# Reading the interface between a minibinder and a HIT-like protein

The starting design is a helical minibinder of 64 residues that rests its second and third helices against a HIT-like protein from Bacillota. The structures and binding effects described here are plausible, but all are computed predictions rather than measurements.

Target sequence: MDDCIFCKIANKEIPSTKIYEDEYVYAFLDLNPQAKHHALIIPKQHSLSDINDIDEDNCEIIGRMFYAAKKVSDILGISKSGVRIINNTGKDAHQTVRHIHIHVLGGQDMAERLI

Starting binder sequence: SAEVRRLLAELAKYAPPEIMREYVAVFRMLATGPPSPGNPSEEEQLRRFAAFLRREIARRRAAQ

The site consists mostly of target loops. At its centre, the target's Ile14 and Pro15 are surrounded by the binder's Tyr23, Val26 and Leu30 from helix 2, and Gln45, Phe49 and Phe52 from helix 3. Helix 2 also lies against target Ile5 and Leu31. The loop joining these helices reaches target Thr17 and Lys18, and binder Arg60 forms a salt bridge with target Asp3.

Each trial makes one change to the baseline, meaning the best binder so far, and is compared with it.

## Trial 1: Asn39→Phe

Asn39, in the binder's loop, rests on target Thr17 and hydrogen-bonds to the backbone of target Lys18. With phenylalanine here, predicted binding is reduced. The variant cannot be placed reliably on the target, but a likely cause is that the ring cannot replace the amide as a hydrogen-bonding partner.

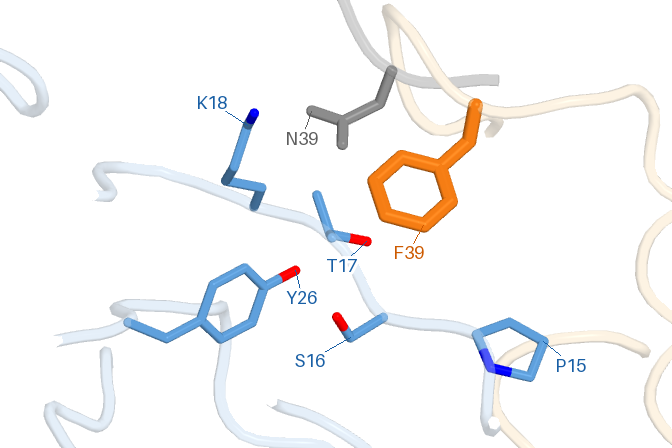
Asn39→Phe near target Pro15, Ser16, Thr17 and Lys18, with the old side chain gray, the new one orange and target residues blue. These views use one predicted model apiece and draw its polar contacts as dashes; a bond that most other predictions lack is treated as absent in the text.

## Trial 2: Phe52→Asn

Phe52 on helix 3 lies against target Lys8, Glu13 and Ile14. The modelled interface deteriorates with asparagine, and the binder's position becomes uncertain. A small polar amide is probably a poor cover for isoleucine and the carbon stems of the two charged residues.

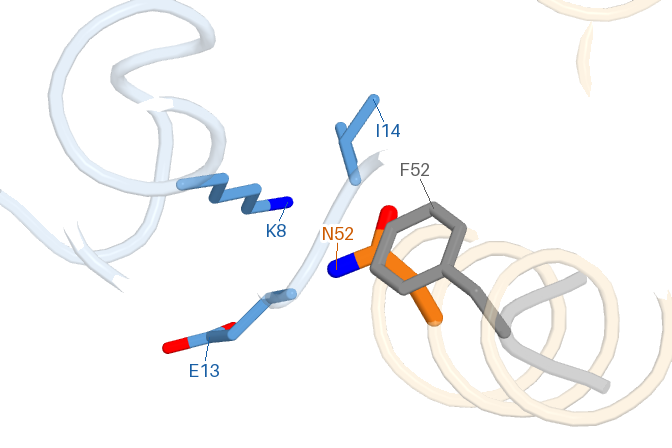
Phe52→Asn beside target Lys8, Glu13 and Ile14.

## Trial 3: Arg59→Lys

Arg59, late in helix 3, only grazes target Asp3. Lysine leaves predicted binding essentially unchanged, so arginine stays. The new side chain sits near the like charge of target Lys8, apparently at little cost, perhaps because the position was already positive.

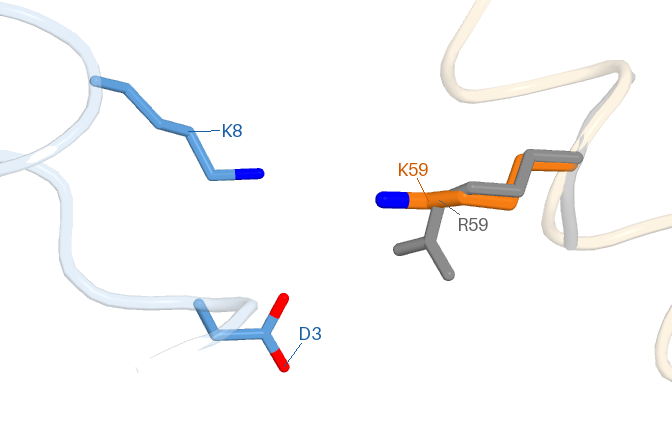
Arg59→Lys with target Asp3 and Lys8.

## Trial 4: Val26→Met

Val26 on helix 2 nestles against target Ile14 and Leu31. The predicted effect of methionine is negative. No dependable arrangement of the complex emerges, though a longer side chain may overfill a space suited to compact valine.

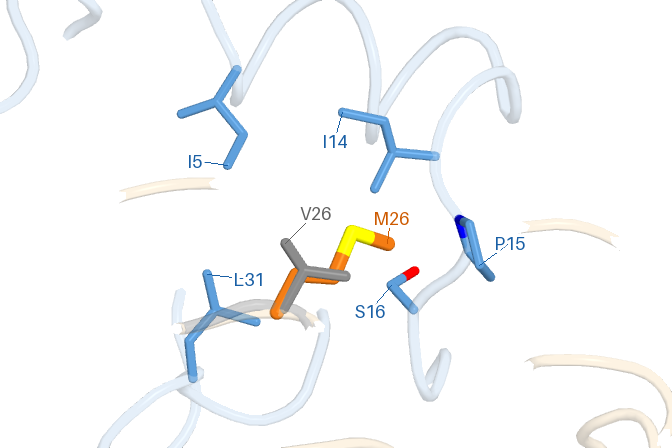
Val26→Met, laid onto the baseline's pose, among target Ile5, Ile14, Pro15 and Leu31.

## Trial 5: Phe52→Met

Methionine now replaces the ring that covers target Lys8, Glu13 and Ile14. The change is predicted to diminish binding. Its contacts cannot be assigned with confidence, but the result suggests that a flexible nonpolar chain is no substitute for a flat, rigid ring here.

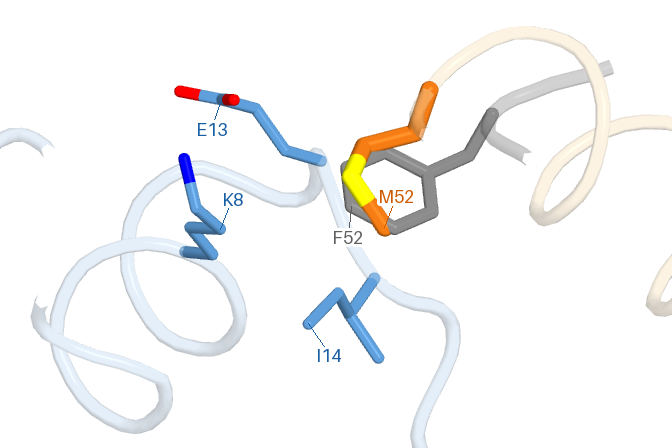
Phe52→Met next to target Lys8, Glu13 and Ile14.

## Trial 6: Glu22→Asp

Glu22 on helix 2 leans on target Ile5. Shortening it to aspartate has a roughly neutral predicted effect, and the baseline keeps glutamate. Aspartate still reaches Ile5, so this contact seems to tolerate either length.

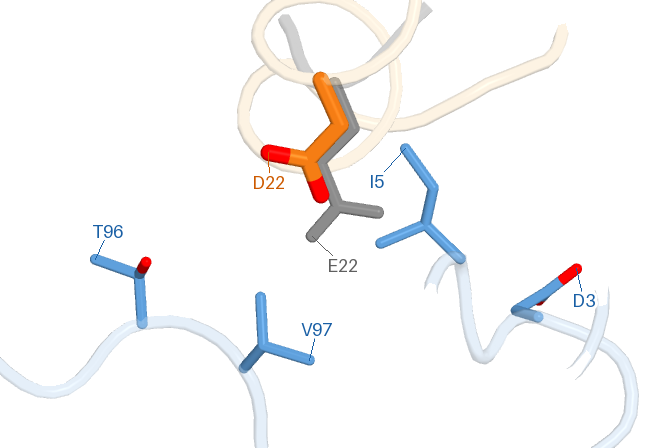
Glu22→Asp with target Asp3, Ile5, Thr96 and Val97.

## Trial 7: Phe52→Trp

Tryptophan puts a larger aromatic group where Phe52 meets target Lys8, Glu13 and Ile14. Predicted binding is reduced, and the model does not settle on a trustworthy placement. Aromatic character alone appears insufficient, possibly because the double ring is too bulky.

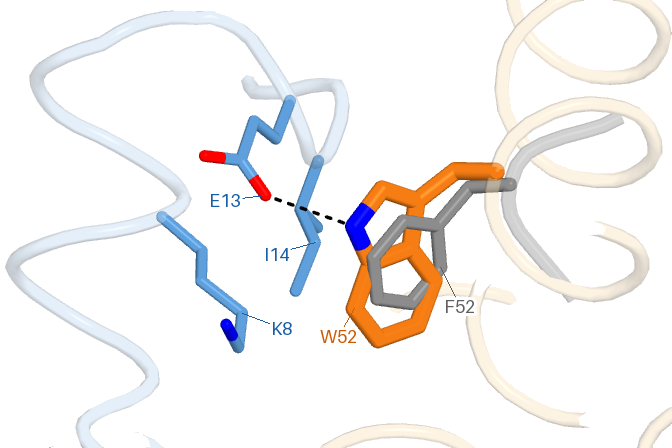
Phe52→Trp alongside target Lys8, Glu13 and Ile14.

## Trial 8: Gln45→Met

Gln45 on helix 3 sets a polar side chain against target Pro15. With methionine, the modelled interface improves greatly, and this variant becomes the baseline. Met45 touches the same proline, while binder Arg28 gains a hydrogen bond to target Asn32 elsewhere. Methionine has a reach similar to glutamine's, and it probably suits the nonpolar proline ring because it carries no amide that must give up water on burial.

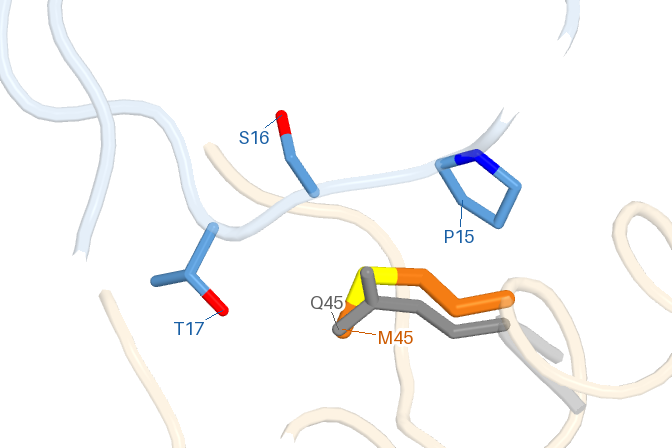
Gln45→Met near target Pro15, Ser16 and Thr17.

## Trial 9: Phe52→Leu

In the new baseline, Phe52 still contacts target Lys8, Glu13 and Ile14. Leucine is predicted to diminish binding sharply, leaving the binder's placement in doubt. Although hydrophobic, its shorter, branched side chain presumably cannot reproduce the ring's broad face.

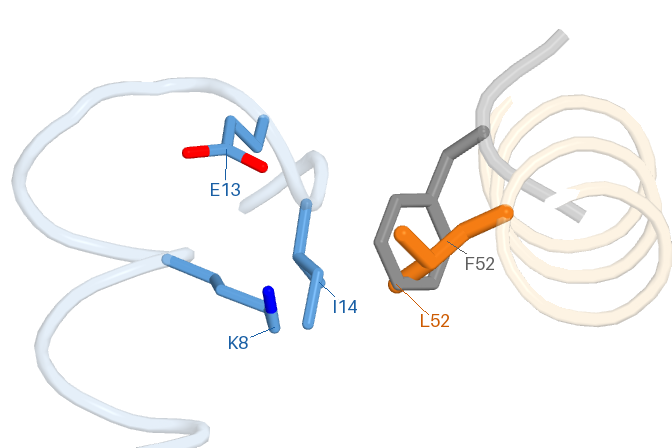
Phe52→Leu with target Lys8, Glu13 and Ile14.

## Trial 10: Phe49→Tyr

Phe49 on helix 3 covers target Ile14 and Pro15, and tyrosine adds a hydroxyl to its ring. The predicted effect is strongly negative. Tyr49 touches the same residues, so the contacts do not explain the loss. One possibility is that the hydroxyl enters a nonpolar space with no hydrogen-bonding partner.

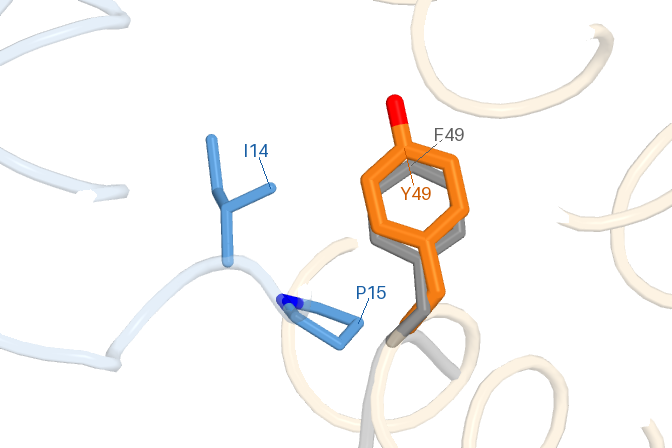
Phe49→Tyr beside target Ile14 and Pro15.

## Trial 11: Ala25→Leu

Ala25 on helix 2 touches target Leu31. When it becomes leucine, the modelled interface deteriorates. Leu25 meets target Asn32 instead, and the hydrogen bond from binder Arg28 to that residue disappears. The added bulk may crowd out this polar contact.

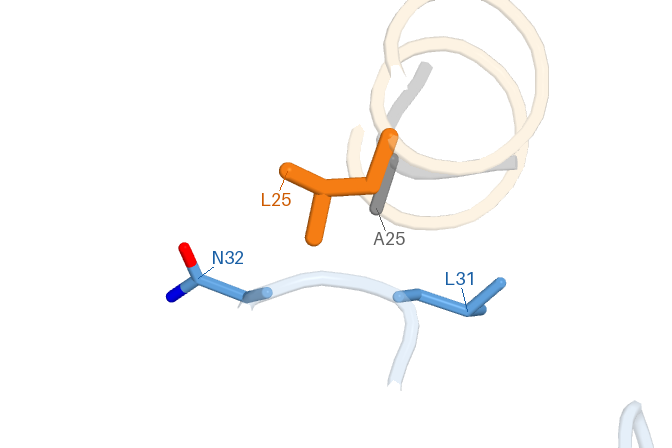
Ala25→Leu near target Leu31 and Asn32.

## Trial 12: Glu42→Arg

Glu42, early in helix 3, has no lasting contact with the target. Reversing its charge with arginine is predicted to boost binding, and the change joins Met45 in the baseline. Arg42 has no consistent target partner either, so direct contacts offer no explanation. Longer-range electrostatics or an effect within the binder could contribute.

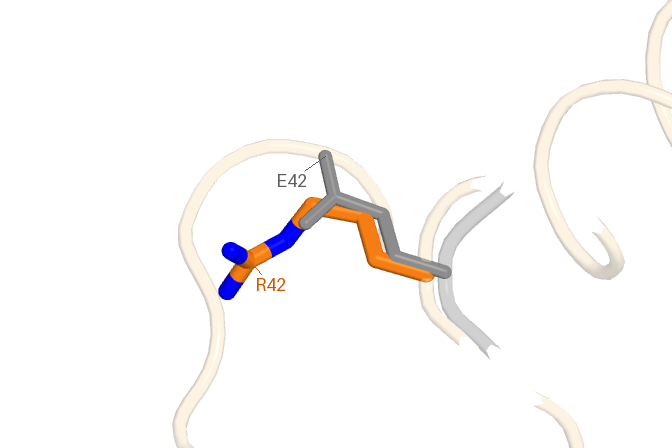
Glu42→Arg, with no target residue close enough to be drawn.

## Trial 13: Val26→Tyr

Tyrosine takes the place of the valine that contacts target Ile14 and Leu31. Predicted binding is greatly reduced. Tyr26 keeps both partners, reaches target Ile5 and hydrogen-bonds to the backbone of target Pro15, but the whole binder shifts. Helix 2 gains contacts with target Cys4, Ile5 and Lys8, while binder Ala25, Met29 and Leu30 lose target Leu31, Pro33 and Pro15, respectively. As with methionine, the likely problem is size, and the new contacts do not appear to repay the disturbed fit.

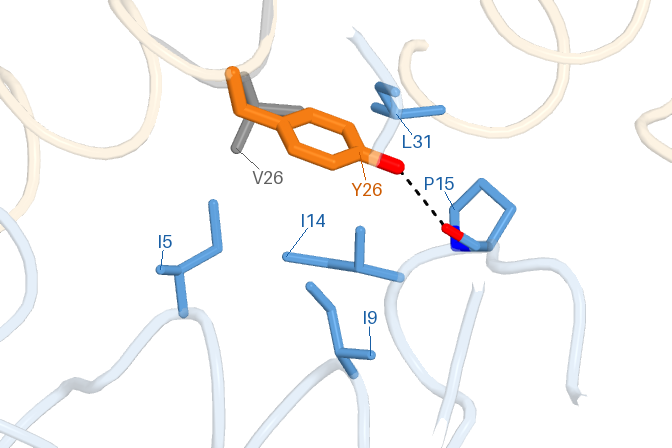
Val26→Tyr, with the old binder laid onto the new pose, among target Ile5, Ile9, Ile14, Pro15 and Leu31.

## Trial 14: Phe52→Gln

Glutamine offers a longer polar side chain than asparagine where Phe52 faces target Lys8, Glu13 and Ile14. The modelled interface deteriorates markedly. Gln52 retains Glu13 and Ile14 but loses Lys8, which forms a salt bridge with binder Glu56. Binder Val26 also gains target Ile5, while binder Met29 loses target Pro33. These gains seem unable to replace the packing supplied by the ring.

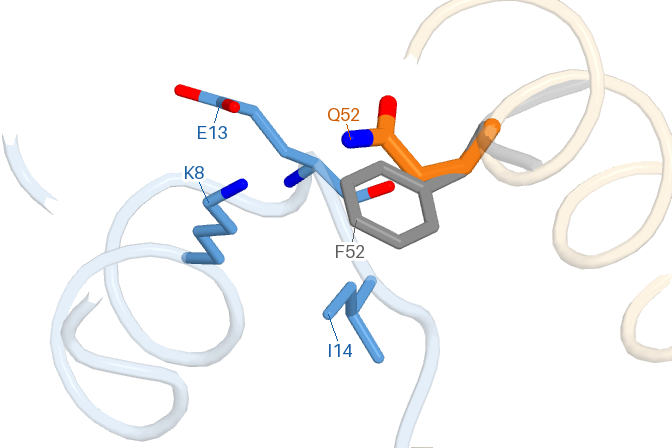
Phe52→Gln near target Lys8, Glu13 and Ile14.

## Trial 15: Tyr23→Met

Tyr23 on helix 2 rests against target Ile14. Predicted binding is about the same with methionine, and tyrosine is retained. Met23 preserves the contact, suggesting that nonpolar surface is enough at this position even without a ring.

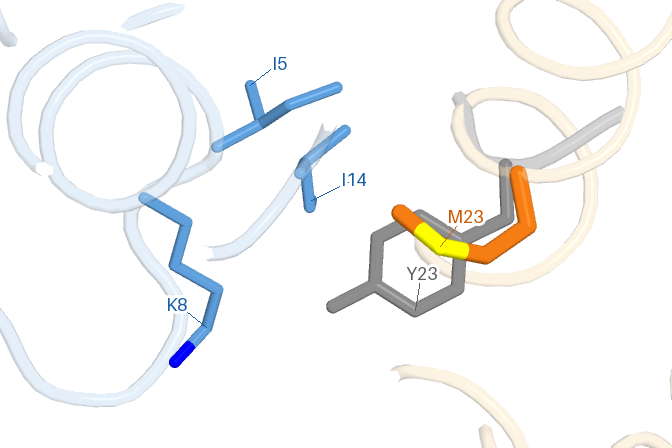
Tyr23→Met with target Ile5, Lys8 and Ile14.

## Trial 16: Ser36→Leu

Ser36, in the binder's loop, makes only glancing contact with target Thr17 and Lys18. With leucine, predicted binding is improved, and the change is carried forward. Leu36 settles against the target's Thr17 and Ile19, the latter on a strand. It probably helps by covering nonpolar surface beyond serine's reach.

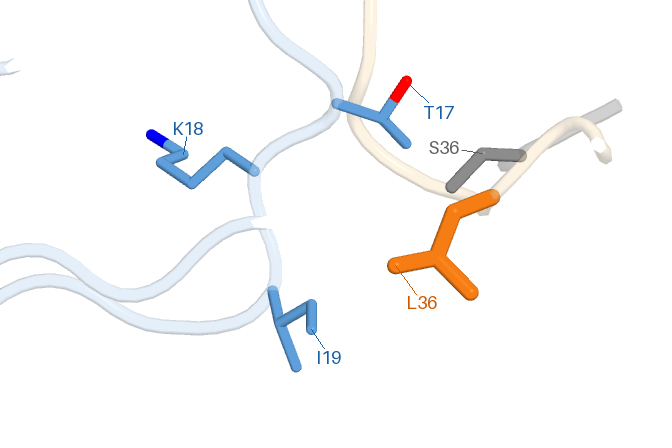
Ser36→Leu beside target Thr17, Lys18 and Ile19.

## Trial 17: Leu30→Tyr

Leu30 on helix 2 sits against target Pro15. Tyrosine has a large negative predicted effect. Tyr30 still touches the proline and hydrogen-bonds to its backbone, and binder Arg48 now contacts it too. However, binder Phe49 loses that proline, and binder Met29 loses target Pro33. The larger ring seems to disrupt its neighbours' packing at a cost greater than the hydrogen bond is worth.

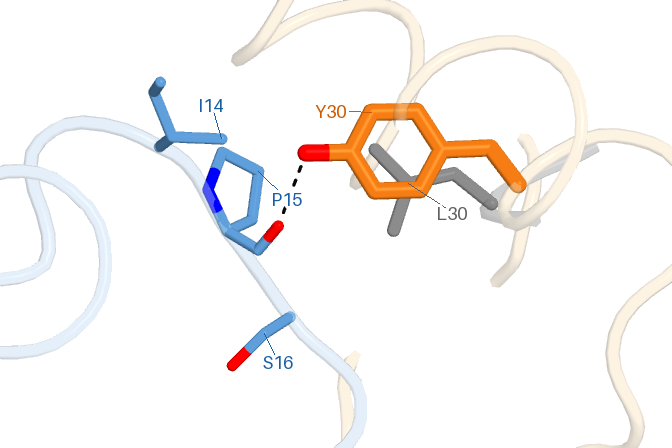
Leu30→Tyr near target Ile14, Pro15 and Ser16.

## Trial 18: Pro34→Tyr

Pro34, in the binder's loop, lies on target Leu29. Tyrosine is predicted to diminish binding, so proline stays. Tyr34 merely brushes target Thr17 and Leu29, and binder Met29 trades target Pro33 for Ser16. Proline may provide both a close fit and a useful restraint on the loop's shape.

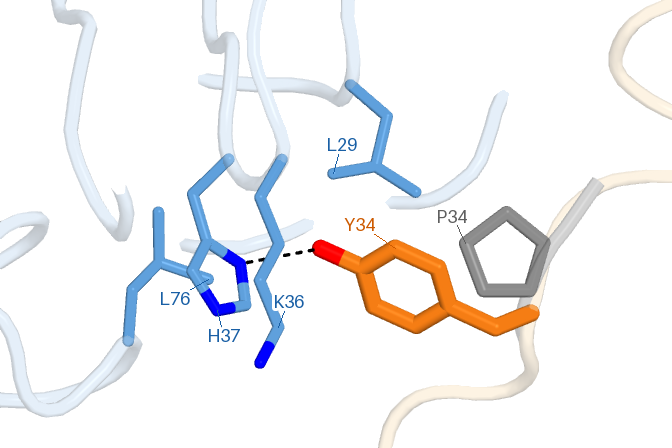
Pro34→Tyr with target Leu29, Lys36, His37 and Leu76.

## The best design and what the target wants

The best design of the series combines Gln45→Met, Glu42→Arg and Ser36→Leu. Its interface is modelled with confidence, and predicted binding is greatly improved over the start.

Final binder sequence: SAEVRRLLAELAKYAPPEIMREYVAVFRMLATGPPLPGNPSREEMLRRFAAFLRREIARRRAAQ

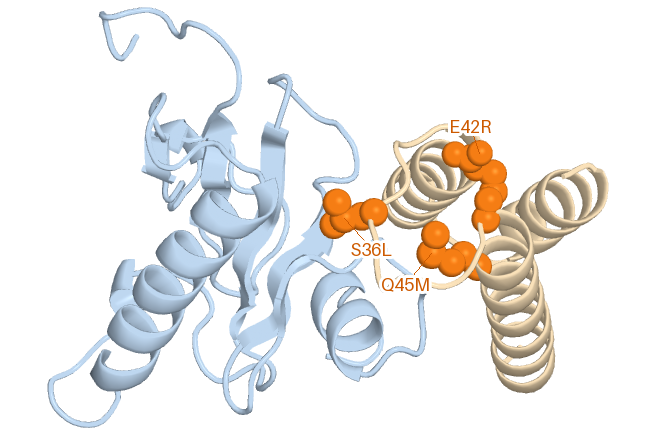
The final complex, with the target pale blue, the binder pale orange, and the changed side chains Leu36, Arg42 and Met45 as orange spheres.

The predictions favor a closely fitted nonpolar surface around target Ile14 and Pro15. On the binder, this means compact valine at 26, leucine at 30, methionine at 45, and phenylalanine at 49 and 52. Phe52 outperforms every replacement tried, whether polar, aliphatic or aromatic.

In the binder's loop, they favor Pro34 against target Leu29, Leu36 against target Thr17 and Ile19, and Asn39 hydrogen-bonded to the backbone of target Lys18. Arginine is preferred to glutamate at binder position 42, for reasons that remain unclear. Binder Arg59 and Arg60 both pair with target Asp3 in the final model, and there is some latitude for aspartate at binder position 22, methionine at 23 and lysine at 59.

The predictions disfavor extra bulk at binder positions 25 and 26, tyrosine at 30, 34 or 49, and phenylalanine at 39. In these models, preserving the fit around the central hydrophobic patch appears to matter more than adding a hydrogen bond to it.